Biochemist: The target is an NAD(P)-binding domain-containing protein from Streptomyces, possibly just one domain of it.

Target sequence: MERIGIIGVGEIGRAVVEGLSDGVEEPPEIHLSPRGARTAAELAGRYPNVRARAGNQDVVDGSDVVIVAVRPQDRAEALDALLVGLGRPGRPS

Starting minibinder: SKIIEVFDKFEELLEKIFKGGLKKIKPEEFKKLIKKNKKKILEEALKVKKELEKGKKVEKLVLIIEFDPEKDPYNPEFSLYLIIKN

Co-folded model of the target and the binder:
Amino acid sequence: MERIGIIGVGEIGRAVVEGLSDGVEEPPEIHLSPRGARTAAELAGRYPNVRARAGNQDVVDGSDVVIVAVRPQDRAEALDALLVGLGRPGRPS
Amino acid sequence: SKIIEVFDKFEELLEKIFKGGLKKIKPEEFKKLIKKNKKKILEEALKVKKELEKGKKVEKLVLIIEFDPEKDPYNPEFSLYLIIKN
């Protein structure tokens, strides 16, 4: 059973969660980043395999596959979140 | 090999995402976008694996999807990375 982390819970992230969960008998364990909290809470309430996590490190640590699903203007922030979650200091500014 | 396994899992994951979620894009158009980017994604995965691999096994797979269907519905970008633990 794969553990999947999602950074960026907007329209694309929702599509990922729904594609992996809706109508699936044994869906993977999914960990959602705290960004996009309203959508994350909605999905976690809808799918028992989905958890909204408190931090990006929890998301990355709990996952074998990490999906970063963002709009282009959010890329830098999402990559910083990924690097922090991987345990790499990503602080240039 | 591991590169083939990464590619197979990536393609399978995209099919699941397409099946369940990207309803604004017709299936045939999404398939074309995946085919268009498939070679680039594999090339990037090979580069990352070569540069990061130092005799450690692959720890994680990272897929990056950059897409704004409202602003630019025809230009999703896909990037694939391997995380290797030293």

Structural biologist: Everything we say about structures and binding comes from computed predictions, not measurements.

Biochemist: What happens if the binder's leucine 63 goes to lysine?

Structural biologist: That is predicted to impair binding severely. Leu63 sits in the binder's second strand, making backbone hydrogen bonds with target Val66 and Val68. With lysine, no reliable pose emerges. A charge may be hard to accommodate where the strands pair, so we keep the starting design.

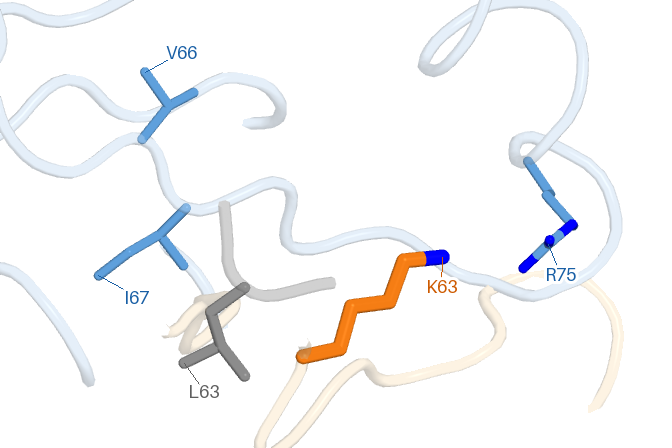
Leucine 63 to lysine, overlaid on the earlier pose near target Val66, Ile67 and Arg75, with the old side chain gray, the new one orange and target residues blue. Here and below, any dashes link polar atoms that lie close in one sampled model; only those that persist from model to model count as bonds in the text.

Biochemist: And leucine 61 to isoleucine, on the same strand?

Structural biologist: Computed binding is essentially unchanged. Isoleucine keeps the backbone bonds to target Asp64 and Val66 but loses contact with target Val65, while binder Glu70 gains a salt bridge to target Arg71. The edit is not retained.

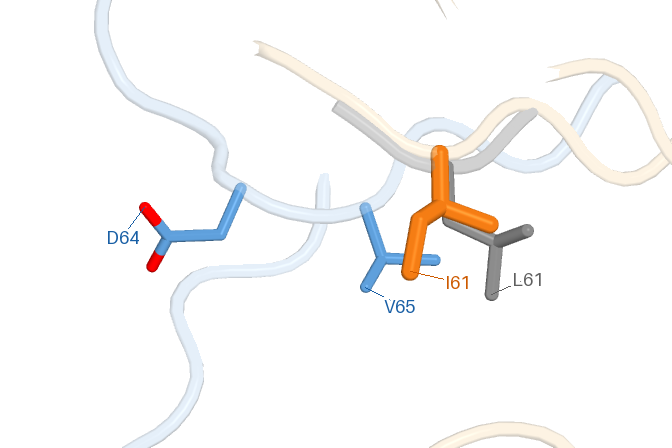
Leucine 61 to isoleucine, beside target Asp64 and Val65.

Biochemist: What about isoleucine 64 to methionine?

Structural biologist: Computed binding goes up sharply. Isoleucine rested against target Val68; methionine also reaches target Arg75 and Leu79, probably because it is longer and more flexible. The pose shifts too: the binder's N-terminus picks up target Leu86 and Arg88, while its first helix leaves target Val16 and Leu20. This becomes the current lead.

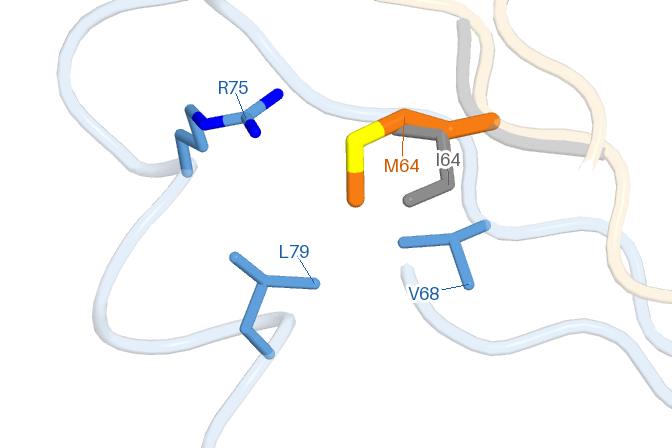
Isoleucine 64 to methionine, with target Val68, Arg75 and Leu79.

Biochemist: Suppose we combine isoleucine 3 to valine with isoleucine 65 to asparagine.

Structural biologist: The pair is expected to hurt badly. Binder Ile3 lay against target Leu86, and binder Ile65 against target Ile67, with backbone bonds to target Val68 and Val70. Now the binder has no dependable placement. I suspect the polar asparagine in a hydrophobic spot, but the edits are not separated.

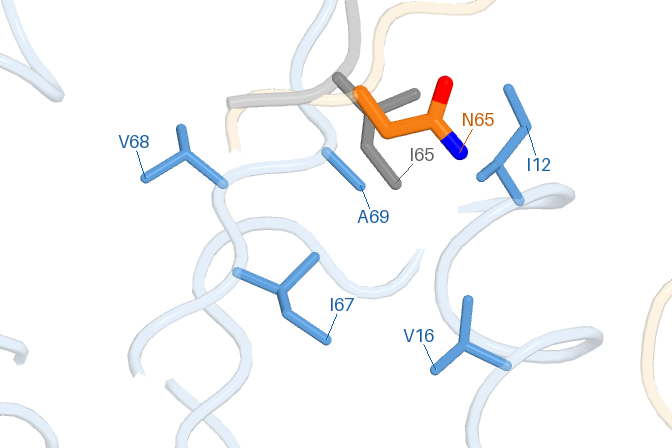
Isoleucine 65 to asparagine, among target Ile12, Val16, Ile67, Val68 and Ala69.

Biochemist: How about lysine 2 to arginine, isoleucine 3 to methionine and phenylalanine 67 to tyrosine?

Structural biologist: Together they are predicted to impair binding. On the binder's first strand, position 2 trades a glancing contact with target Arg88 for packing on target Leu86, which position 3 gives up. Binder Tyr67 retains phenylalanine's contacts with target Ile12 and Val70. No culprit stands out, and the current lead stays.

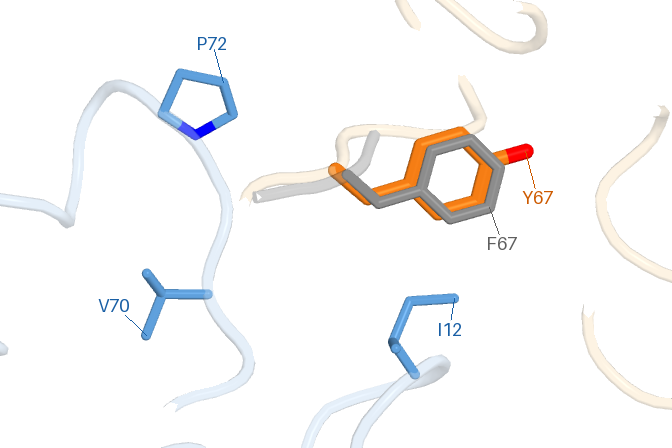
Phenylalanine 67 to tyrosine, near target Ile12, Val70 and Pro72.

Biochemist: And phenylalanine 67 to tyrosine with lysine 38 to alanine and leucine 61 to isoleucine?

Structural biologist: This combination is expected to help. In the binder's second helix, Lys38 touched target Leu20 and Val24; alanine sits against target Gly19 and Leu20. Its small size may let the helix settle, as binder Ile34 and Lys35 now meet target Ala15. Binder Ile61 picks up target Val65, and Tyr67 keeps the ring's contacts. No edit can claim the credit alone, and all three enter the current lead.

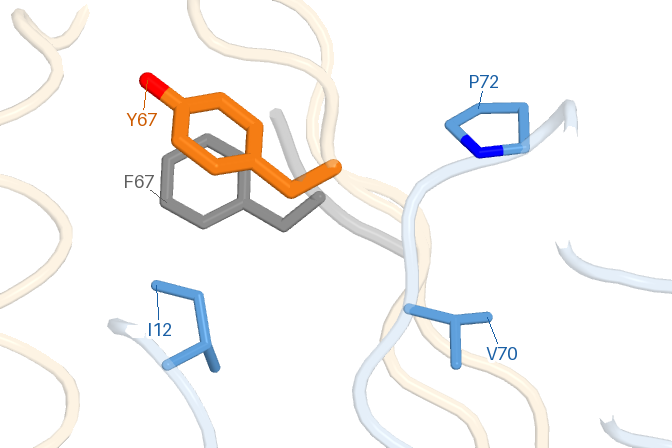
Phenylalanine 67 to tyrosine in this design, with target Ile12, Val70 and Pro72.

Biochemist: What do aspartate 68 to histidine and tyrosine 81 to histidine do?

Structural biologist: Computed binding goes down. The binder's loop residue 68 moves from target Arg71 to Pro72, and residue 81, on its third strand, loses a hydrogen bond to target Arg75. Removing a negative charge near arginines could matter, though either edit may be responsible.

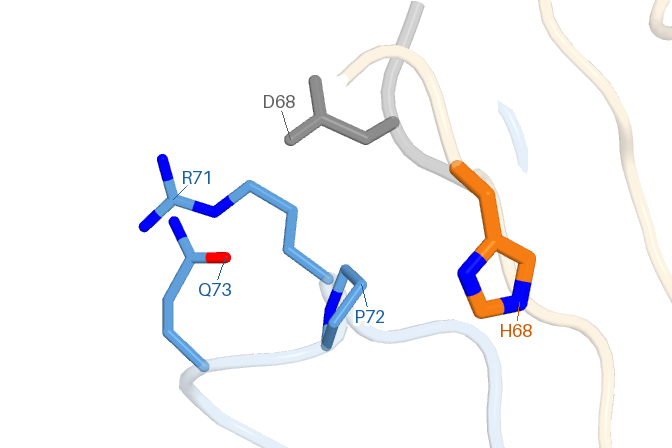
Aspartate 68 to histidine, beside target Arg71, Pro72 and Gln73.

Biochemist: Take isoleucine 4 to methionine, alanine 38 to valine and lysine 39 to phenylalanine.

Structural biologist: The predicted effect is negligible. Binder Val38 keeps alanine's partners. Lys39 only grazed target Leu20, whereas phenylalanine spreads over target Met1, Leu20, Val24 and Pro28. Binder position 4 loses its faint touch on target Leu83, and binder Leu42 changes partners. Gains and losses may cancel, and we keep none of the edits.

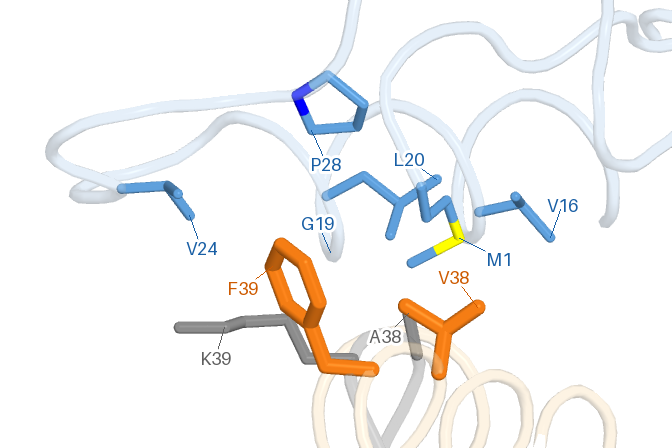
Alanine 38 to valine and lysine 39 to phenylalanine, with target Met1, Val16, Gly19, Leu20, Val24 and Pro28.

Biochemist: What if leucine 63 goes to glutamate?

Structural biologist: Computed binding falls steeply. Glutamate keeps the backbone bonds and the packing on target Ile67 that leucine has in the current lead, but binder Tyr67 loses its backbone bond to target Val70, and binder Asp68 leaves target Arg71. Both charges fare poorly here, suggesting that this position needs a hydrophobic side chain.

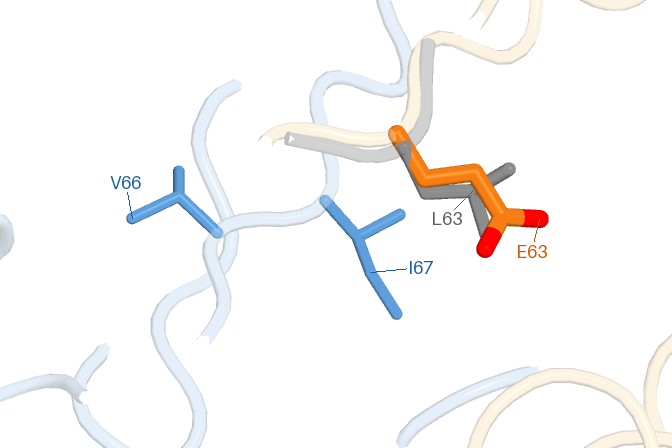
Leucine 63 to glutamate, next to target Val66 and Ile67.

Biochemist: How do isoleucine 4 to leucine, valine 62 to isoleucine and methionine 64 to serine fare together?

Structural biologist: They are expected to hurt. Binder Leu4 has no stable target contact, and Ile62 meets target Leu82 as valine did. Serine, however, only brushes target Val68 and abandons Leu79. Losing methionine's reach is a plausible cause, though not an isolated one.

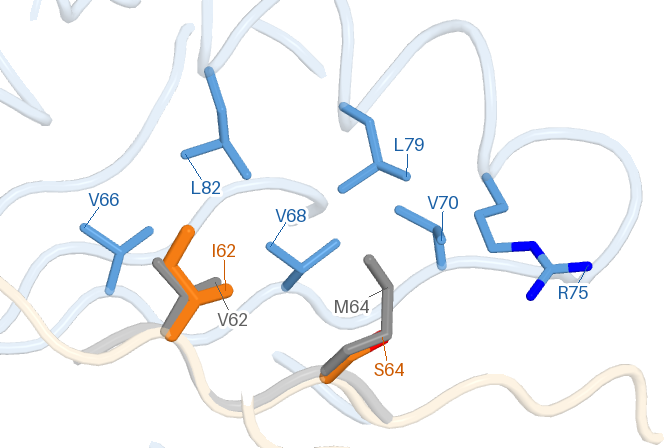
Valine 62 to isoleucine and methionine 64 to serine, with target Val66, Val68, Val70, Arg75, Leu79 and Leu82.

Biochemist: And isoleucine 34 to leucine, in the second helix?

Structural biologist: Computed binding holds steady. Both isomers cover target Ala15 and Val16, so branching seems unimportant here. We keep isoleucine.

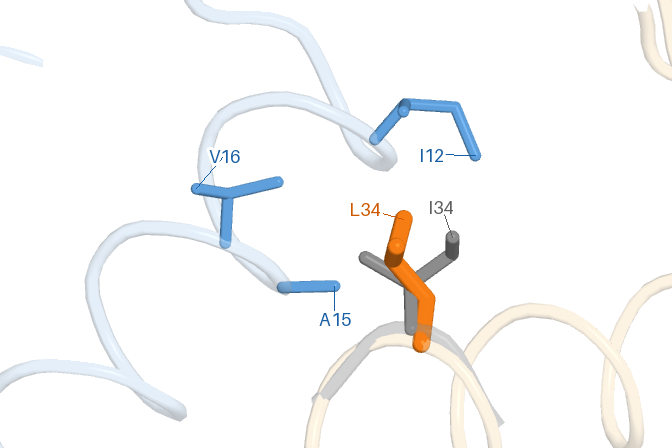
Isoleucine 34 to leucine, near target Ile12, Ala15 and Val16.

Biochemist: What does isoleucine 4 to methionine do by itself?

Structural biologist: It is predicted to impair binding. Isoleucine scarcely reached target Leu83 and methionine has no lasting contact, so local contacts explain little. Farther away, binder Ile65 and Tyr67 lose target Ile12. Perhaps Ile4 supports the binder's own fold.

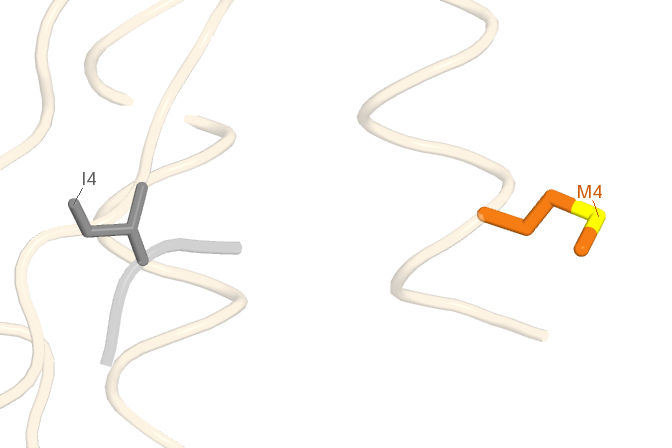
Isoleucine 4 to methionine, with the old binder overlaid on the new pose and no target residue close enough to draw.

Biochemist: What about glutamate 66 to aspartate?

Structural biologist: Computed binding drops. The salt bridge to target Arg75 survives, but packing against that arginine and target Pro72 disappears. The charge is the same, so glutamate's extra methylene probably matters.

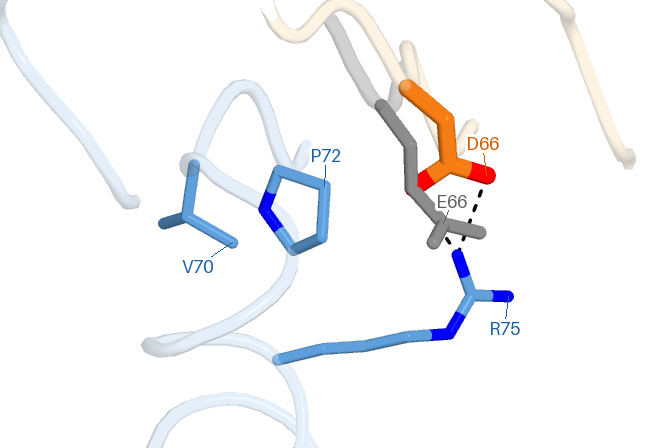
Glutamate 66 to aspartate, with target Val70, Pro72 and Arg75.

Biochemist: And isoleucine 34 to methionine?

Structural biologist: That is expected to make little difference. The side chain exchanges target Ala15 and Val16 for target Ile12. This position apparently accepts several hydrophobic shapes, and the current lead stands.

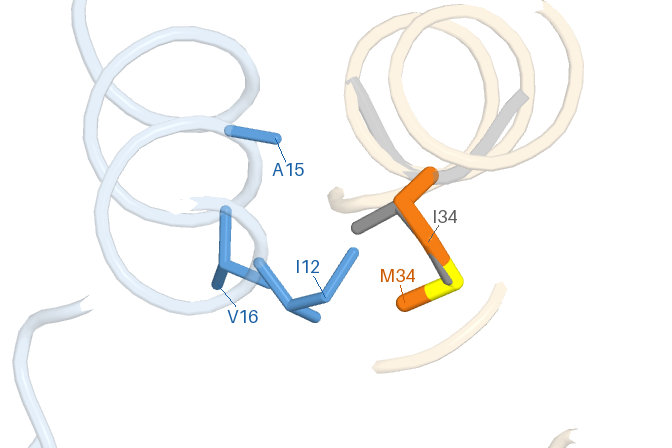
Isoleucine 34 to methionine, beside target Ile12, Ala15 and Val16.

Biochemist: Consider glutamate 5 to asparagine with lysine 39 to isoleucine.

Structural biologist: The pair is predicted to improve binding. Binder position 5 has no steady target contact before or after. Ile39 packs against target Leu20 and Val24, a hydrophobic patch lysine hardly used. That may explain the gain, but an indirect contribution from Asn5 remains possible. Binder Tyr81 loses its bond to target Arg75, so that bond looks dispensable. Both edits join the current lead.

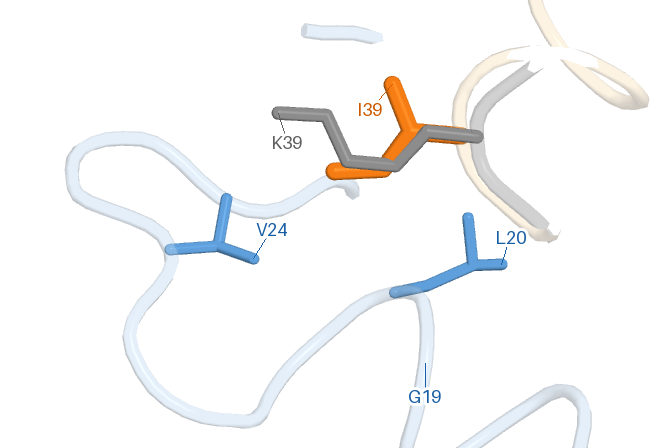
Lysine 39 to isoleucine, with target Gly19, Leu20 and Val24.

Biochemist: What happens with valine 62 to tyrosine?

Structural biologist: It is expected to hurt. Tyrosine adds target Val66 and Leu86 to valine's contact with Leu82, but binder Ser1 loses its bond to target Arg88 and binder Ile39 leaves target Val24. The bulky ring may nudge the partners out of their best fit.

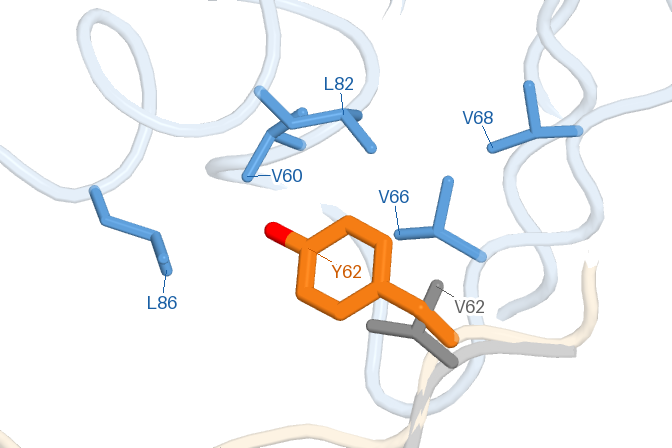
Valine 62 to tyrosine, among target Val60, Val66, Val68, Leu82 and Leu86.

Biochemist: And isoleucine 3 to leucine with isoleucine 83 to valine?

Structural biologist: Computed binding stays about level. Binder position 3 loses only a marginal contact with target Arg88, and binder Val83 still rests on target Leu86. Neither edit is carried forward.

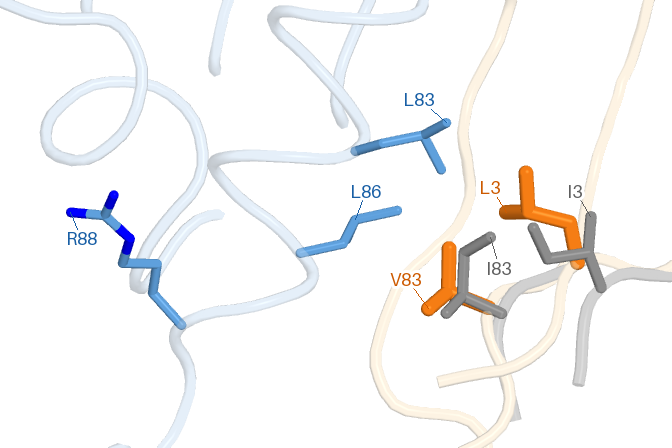
Isoleucine 83 to valine and isoleucine 3 to leucine, near target Leu83, Leu86 and Arg88.

Biochemist: How about lysine 35 to glutamate with tyrosine 67 to phenylalanine?

Structural biologist: Those are predicted to impair binding. Binder Lys35 formed salt bridges with target Glu18 and Asp22; glutamate loses them and puts a like charge near Glu18. Binder Phe67 keeps tyrosine's contacts, so repulsion is the likelier explanation, although the edits come together.

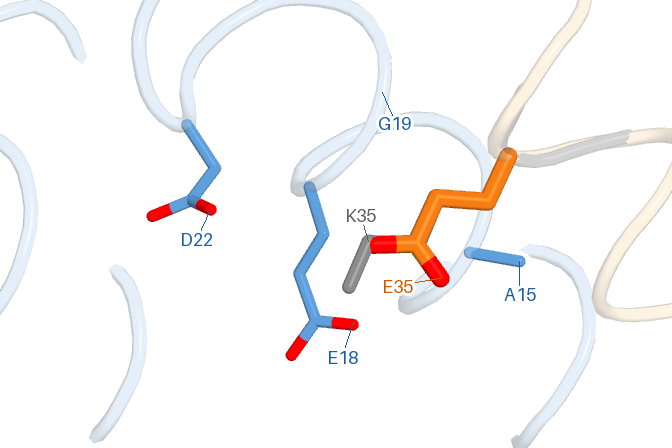
Lysine 35 to glutamate, with target Ala15, Glu18, Gly19 and Asp22.

Biochemist: Which design comes out best overall?

Structural biologist: The current lead, which carries Asn5, Ala38, Ile39, Ile61, Met64 and Tyr67. Its interface is confidently modelled, and its predicted binding is far better than the starting design's.

Final sequence: SKIINVFDKFEELLEKIFKGGLKKIKPEEFKKLIKKNAIKILEEALKVKKELEKGKKVEKIVLMIEYDPEKDPYNPEFSLYLIIKN

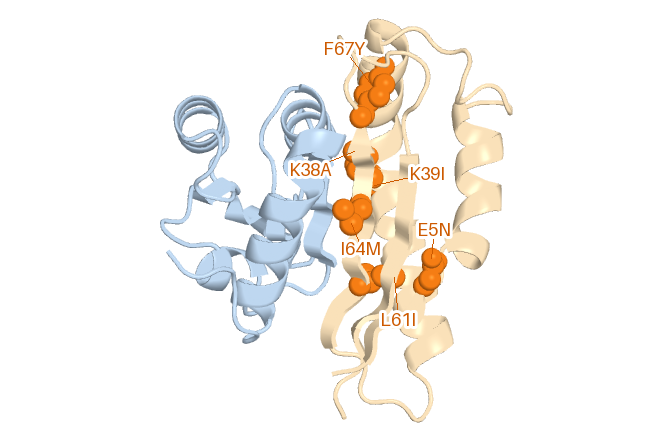
The final complex, with the target pale blue, the binder pale orange and side chains that differ from the start as orange spheres.

Biochemist: So what does this target want from a binder?

Structural biologist: The predictions favor a strand whose residues 61, 63, 65 and 67 pair through their backbones with the target's stretch from Asp64 to Val70. That strand does best with hydrophobic side chains at 61, 63 and 65, a compact one at 62, and an aromatic ring at 67 against target Ile12. Methionine at 64, reaching target Val68 and Leu79, gives the clearest gain. Glutamate at 66 suits target Arg75.

They also favor a helix alongside, with a hydrophobic residue at 34, lysine at 35 facing target Glu18 and Asp22, a small residue at 38 over target Gly19, and a hydrophobic one at 39 on target Leu20 and Val24. The preferences at 35, 38, 39 and 65 are less certain because they come from combined edits.

The predictions argue against charge at binder position 63, tyrosine at 62, a shorter acid at 66 and methionine at 4, and more tentatively against polar residues at 64 or 65 and an acid at 35.